# Reading the interface between a minibinder and a bacterial response regulator

The starting design is an 87-residue minibinder that lays two helices against its target, a bacterial response regulator. All structures and outcomes here are computed predictions, plausible but untested by experiment.

Target sequence: MTKLLIVEDNAFNRDMLGRRLQNRGYTLCYAETGEAALDIAQRELPDLVLMDIGLGDGIDGLETTRRLKHIPATSRMPVIALTAHALASDRERSLEAGCSDYDTKPVDMPRLLAKIEALLPAVGN

Starting design: MSEHARANIRFYEAWYRNLEDYLIEELRDKGRPMEELLGLAIRVADSFLREARDKYGLDGAELEVLRRSFERQYREHERALRRAAAR

Predicted starting complex, target first:
Amino acid sequence: MTKLLIVEDNAFNRDMLGRRLQNRGYTLCYAETGEAALDIAQRELPDLVLMDIGLGDGIDGLETTRRLKHIPATSRMPVIALTAHALASDRERSLEAGCSDYDTKPVDMPRLLAKIEALLPAVGN
Amino acid sequence: MSEHARANIRFYEAWYRNLEDYLIEELRDKGRPMEELLGLAIRVADSFLREARDKYGLDGAELEVLRRSFERQYREHERALRRAAAR
Repeated sequence: MTKLLIVEDNAFNRDMLGRRLQNRGYTLCYAETGEAALDIAQRELPDLVLMDIGLGDGIDGLETTRRLKHIPATSRMPVIALTAHALASDRERSLEAGCSDYDTKPVDMPRLLAKIEALLPAVGN
Repeated sequence: MSEHARANIRFYEAWYRNLEDYLIEELRDKGRPMEELLGLAIRVADSFLREARDKYGLDGAELEVLRRSFERQYREHERALRRAAAR
């Protein structure tokens, strides 16, 4: 069962995105802060992380991603950055932090699902 | 108003507009009551205004622009839910 970690500080956005992904057959875990995401990723070992870049409290999403990439247990987890702005600088900063891909908020579900699928190993026996 | 403020207003406007698809899914697929979903739409708008103020520093005039946009969009959400429920 494919497990996703959603890192998002707004409770409504976190819950709504999670329900939509759960309806597509994913298992979800959640973090409200970057610090919590580091702990939860190491405990839950998700297959992919959806990282809100604009986390308000504590370390931001890019710093969180950098730290995930320096922890052996989590360093290979794909991270998709979610950002409010589709500026070229936002994409460049995300790639520099170690993100595997980048997308915008509000989420376009078909586009996000395609990016998630592209970064996960093929499902099979 | 600043480029920063304009970008964040556009972001929250788009995010609140995107709520419509979620509300319709919850009504049709999960059977949540329309009154509950309309209450949720109000709470989301309030949450977004607080976040725009506290996280992105929008001032009173900028928040008023956003609040008026959410009021218009809320009426659109209500109409969409009523149409979905009428089927």

The binder's first helix runs from the target's loop residues Ala84, Lys105 and Pro106 to a target helix bearing Met16, Arg19, Arg20 and Asn23. Its second helix covers the target's Phe12 and reaches Asp9, Asn10 and Gly54. Each variant is made from, and compared with, the best design so far, called the parent.

## 1. E25R

Is the E25R variant predicted to bind the target more tightly than the parent does?

Result: No, far less tightly. Glu25, on the binder's first helix, forms a salt bridge with the target's Arg20. With arginine there, no reliable binding arrangement emerges, probably because two positive charges would face each other.

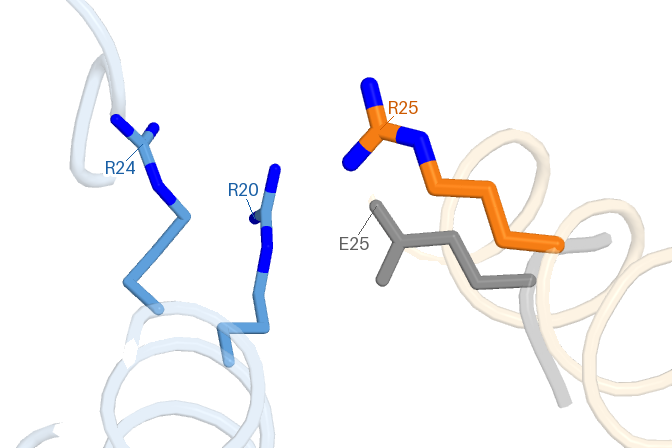
E25R near target Arg20 and Arg24, with the old side chain gray, the new one orange and target residues blue. These views use one predicted model apiece and draw its polar contacts as dashes; the text goes by what most predictions agree on, which may be fewer bonds.

## 2. K55I

Relative to the parent, should we expect K55I to give a tighter or a looser binder?

Result: Much looser, by prediction. Lys55, on the binder's second helix, makes a salt bridge with target Asp9 and a hydrogen bond to the backbone of target Gly54. Isoleucine's side chain can do neither, which may be why the variant cannot be placed with confidence.

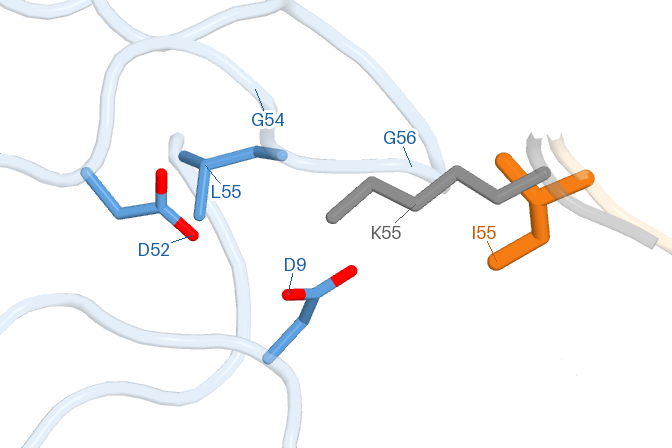
K55I, laid onto the parent's pose, near target Asp9, Asp52 and Gly54.

## 3. L40I

Does L40I hurt predicted binding?

Result: Yes, it does. Leu40, on the binder's second helix, rests against target Phe12, whereas the variant's placement is uncertain. Isoleucine is just as hydrophobic but branches closer to the backbone, so shape is the likely problem.

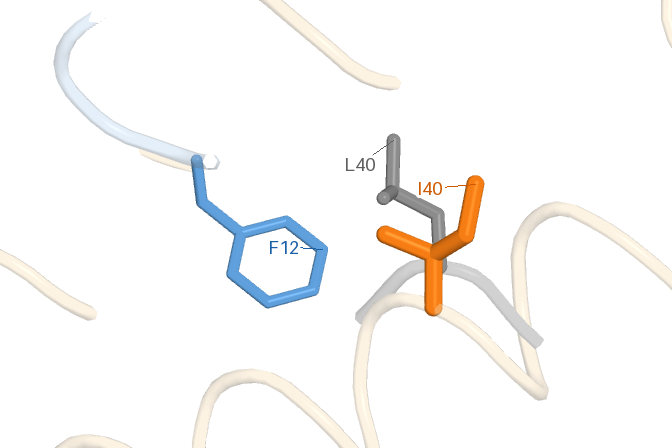
L40I beside target Phe12.

## 4. E51Y

What effect does E51Y have on computed affinity?

Result: It decreases sharply. Glu51, on the binder's second helix, hydrogen-bonds to target Asn10 while lying near the target's negative Glu8 and Asp9. Tyrosine removes that like charge, yet no convincing complex forms. Perhaps the hydrogen bond outweighs the repulsion, or the ring is too bulky.

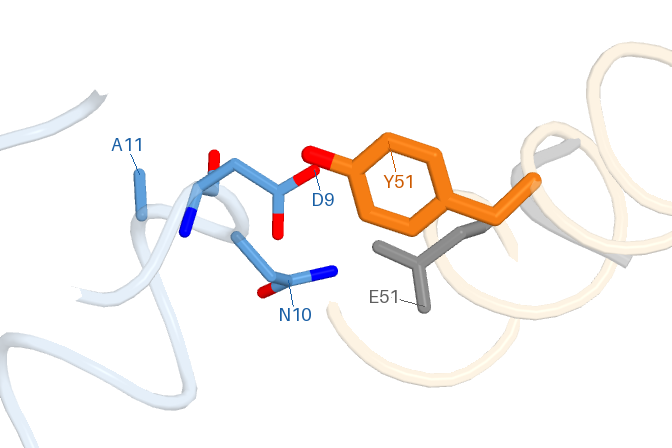
E51Y, laid onto the parent's pose, near target Asp9, Asn10 and Ala11.

## 5. F48Y

Is predicted binding gained or reduced with F48Y?

Result: Gained, by a wide margin. Phe48, on the binder's second helix, only grazes target Asn10 and Asn13. Tyrosine settles against Asn13 and hydrogen-bonds to it. The only addition is a hydroxyl, which apparently gives this polar amide a partner. The F48Y variant becomes the parent.

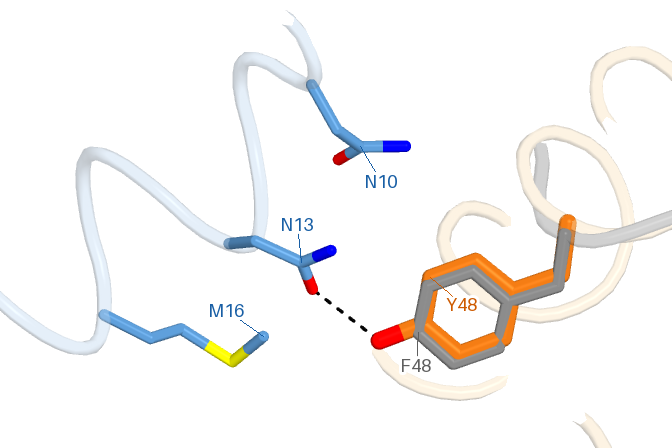
F48Y with target Asn10, Asn13 and Met16.

## 6. Y22A

Is the Y22A variant expected to hold the target more tightly than the parent does?

Result: No, far less tightly. Tyr22, on the binder's first helix, lies across target Met16, Arg19 and Arg20, whose long side chains offer a ring ample surface. Alanine scarcely reaches Met16 and Arg20. Binder Glu25 now leans on Arg20, but that seems a poor substitute for the ring.

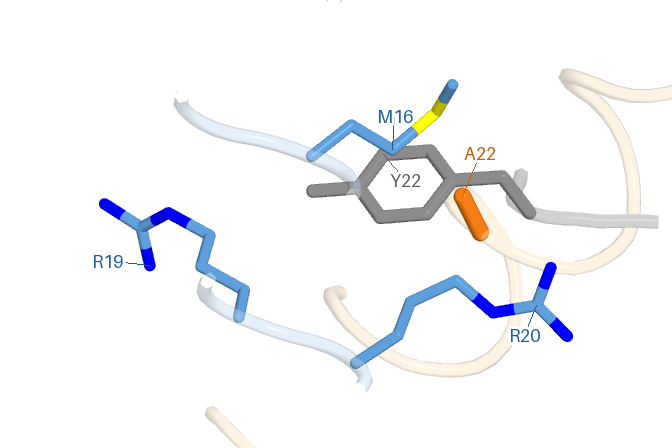
Y22A facing target Met16, Arg19 and Arg20.

## 7. K55F

Does K55F make a tighter or a looser binder in the prediction?

Result: Much looser. The binder again gives up lysine's links to target Asp9 and Gly54, and its position becomes unclear. An aromatic ring fares poorly just as isoleucine does, suggesting that this site calls for a positive hydrogen-bond donor.

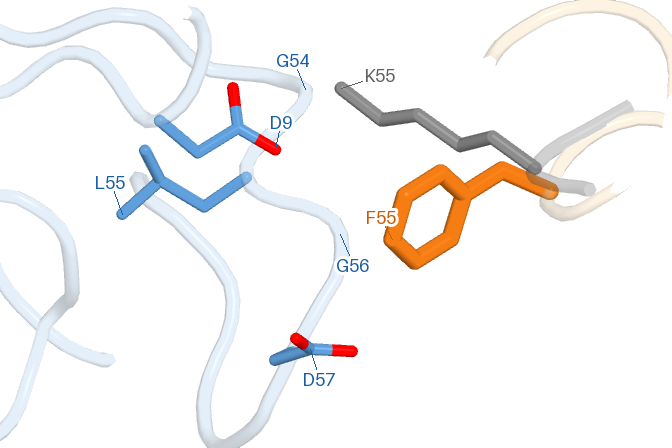
K55F, laid onto the parent's pose, near target Asp9, Gly54 and Asp57.

## 8. L19I

Does L19I hurt modelled binding?

Result: No, it helps. At this position on the binder's first helix, both leucine and isoleucine sit against target Met16. Elsewhere, binder Phe11 loses its contact with target Lys105. Isoleucine may fit more snugly, but the contacts do not explain the gain. L19I joins F48Y in the parent.

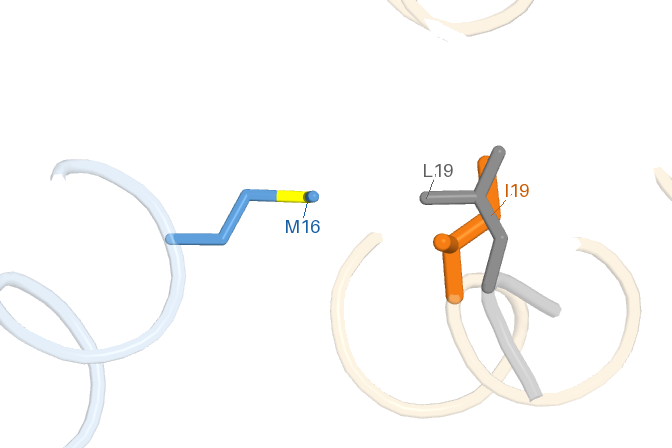
L19I beside target Met16.

## 9. N18D

How does N18D affect predicted affinity?

Result: Affinity decreases. Asn18, on the binder's first helix, touches target Pro106. Aspartate keeps that contact and adds a salt bridge to target Arg20, while binder Phe11 regains target Lys105. These additions leave the loss unexplained, though stripping water from a new charge may cost more than the bridge returns.

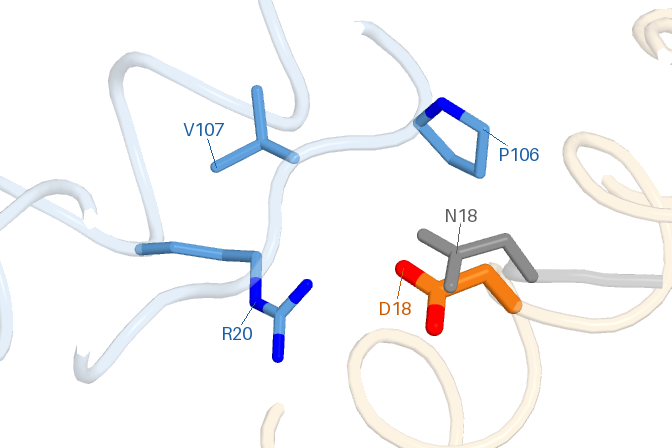
N18D with target Arg20, Pro106 and Val107.

## 10. E25K

With E25K, is computed binding gained or reduced?

Result: Reduced. The salt bridge from binder Glu25 to target Arg20 disappears, and lysine finds no lasting partner. Together with E25R, this suggests that positive charge is unwelcome opposite Arg20.

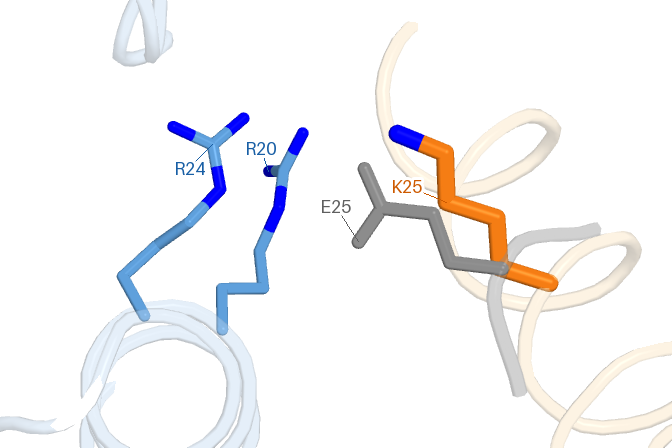
E25K near target Arg20 and Arg24.

## 11. S47F

Is the S47F variant predicted to bind more tightly than the parent?

Result: No, much less tightly. Ser47, on the binder's second helix, hydrogen-bonds to target Asn10 and tucks against target Phe12. With phenylalanine, no dependable docking is found. The ring cannot make that hydrogen bond and probably crowds a space suited to something small.

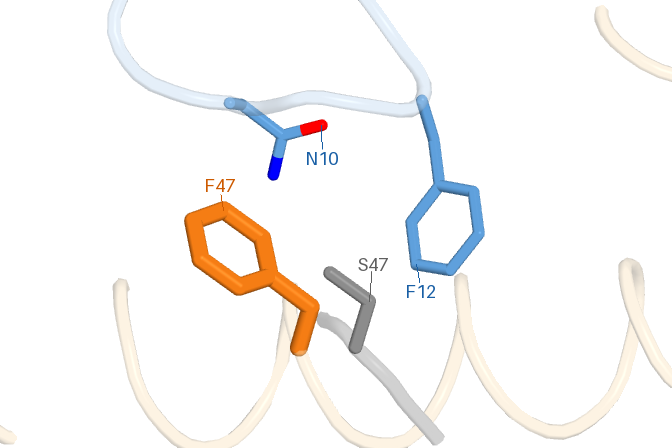
S47F with target Asn10 and Phe12.

## 12. W15M

Compared with the parent, is the W15M variant modelled as a tighter or a looser binder?

Result: Much tighter. Trp15, on the binder's first helix, contacts target Asn13, Lys105 and Pro106. Methionine keeps Lys105 and Pro106 but leaves Asn13, and binder Phe11 returns to Lys105. A slimmer, flexible chain may let the surfaces settle together, or leave more room where binder Tyr48 meets Asn13. W15M is carried forward with F48Y and L19I.

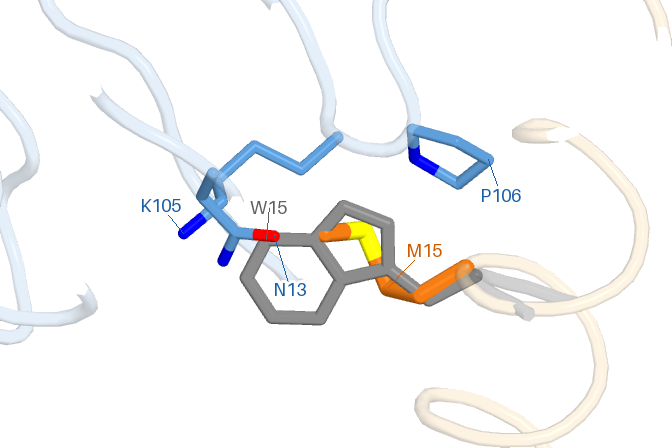
W15M with target Asn13, Lys105 and Pro106.

## 13. L40F

Is L40F expected to hurt binding?

Result: No, predicted binding is essentially unchanged. Phenylalanine preserves the contact of binder Leu40 with target Phe12 and also reaches target Met16. There seems to be room for a ring but little reward, so the parent keeps leucine.

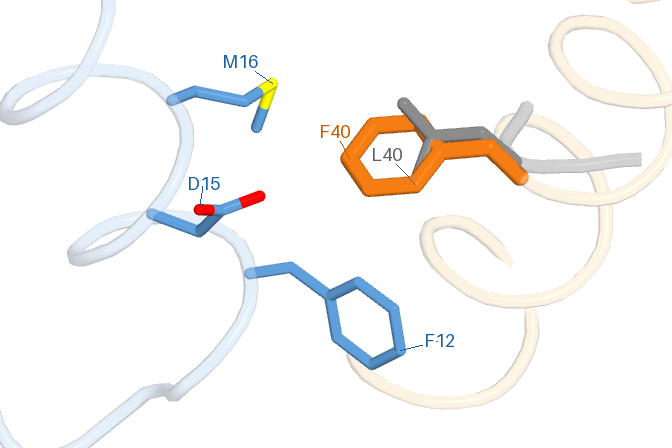
L40F near target Phe12, Asp15 and Met16.

## 14. E25D

What does E25D do to computed affinity?

Result: Nothing discernible. Aspartate, being shorter, only brushes target Arg20 and loses the salt bridge of binder Glu25. Since arginine and lysine both do harm here, avoiding positive charge appears to matter more than making the bridge. Glu25 stays.

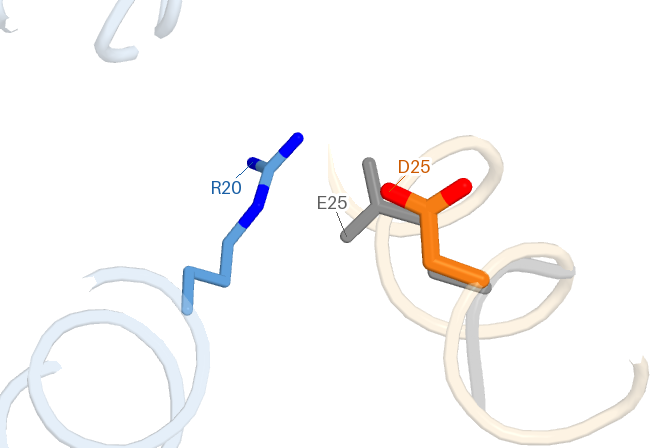
E25D beside target Arg20.

## 15. N8V

Is modelled binding gained or reduced with N8V?

Result: Neither; it is about the same. On the binder's first helix, neither Asn8 nor valine keeps in contact with the target, which probably explains the indifference. Binder Glu51 now lies against target Asn10 and near the like charge of target Glu8, with no evident net effect. The edit is not kept.

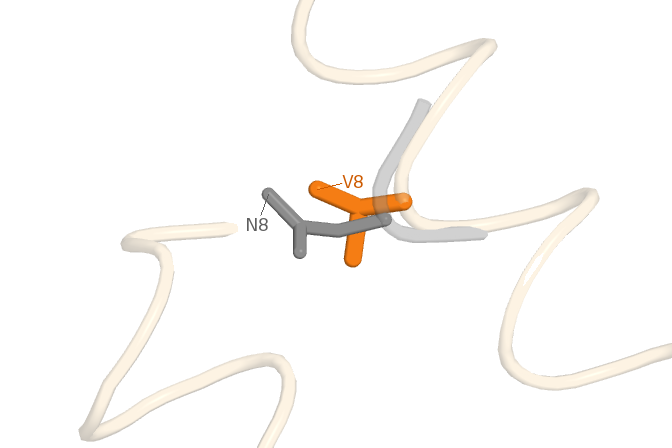
N8V, with no target residue close enough to be drawn.

## 16. L40Y

Does the L40Y variant bind more tightly than the parent in the prediction?

Result: No, about as tightly. Where binder Leu40 meets only target Phe12, tyrosine also touches Met16 and hydrogen-bonds to Asp15 on the target. That bond may merely replace one with water. The parent again keeps leucine.

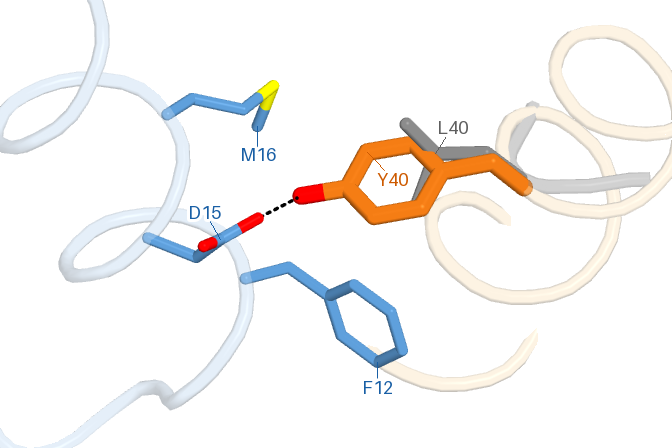
L40Y near target Phe12, Asp15 and Met16.

## The best design and what the target wants

The best design carries W15M, L19I and F48Y. It is predicted to bind far better than the starting design, with a confidently modelled interface.

Final design: MSEHARANIRFYEAMYRNIEDYLIEELRDKGRPMEELLGLAIRVADSYLREARDKYGLDGAELEVLRRSFERQYREHERALRRAAAR

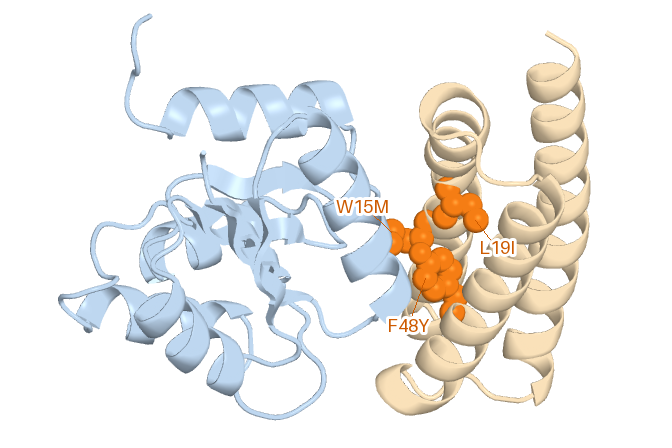
The final complex, with the target pale blue, the binder pale orange and the side chains changed by W15M, L19I and F48Y as orange spheres.

On the binder's first helix, the predictions favor well-fitted hydrophobic side chains: methionine over tryptophan at 15 against target Lys105 and Pro106, isoleucine over leucine at 19 against target Met16, and a large ring, Tyr22, across target Met16, Arg19 and Arg20. Either acidic residue serves at 25, opposite Arg20.

On the second helix, they favor polar partners for the target's polar groups: Ser47 and Glu51 for Asn10, Tyr48 for Asn13, and Lys55 for Asp9 and the Gly54 backbone. Binder position 40 covers target Phe12 about equally well with leucine or an aromatic ring.

The predictions argue against giving the binder positive charge at 25, aspartate at 18, alanine at 22, isoleucine at 40, bulky rings at 47 or 51, or hydrophobic replacements at 55. They also favor judging an edit by its fit and charge, since added contacts alone do not ensure tighter predicted binding.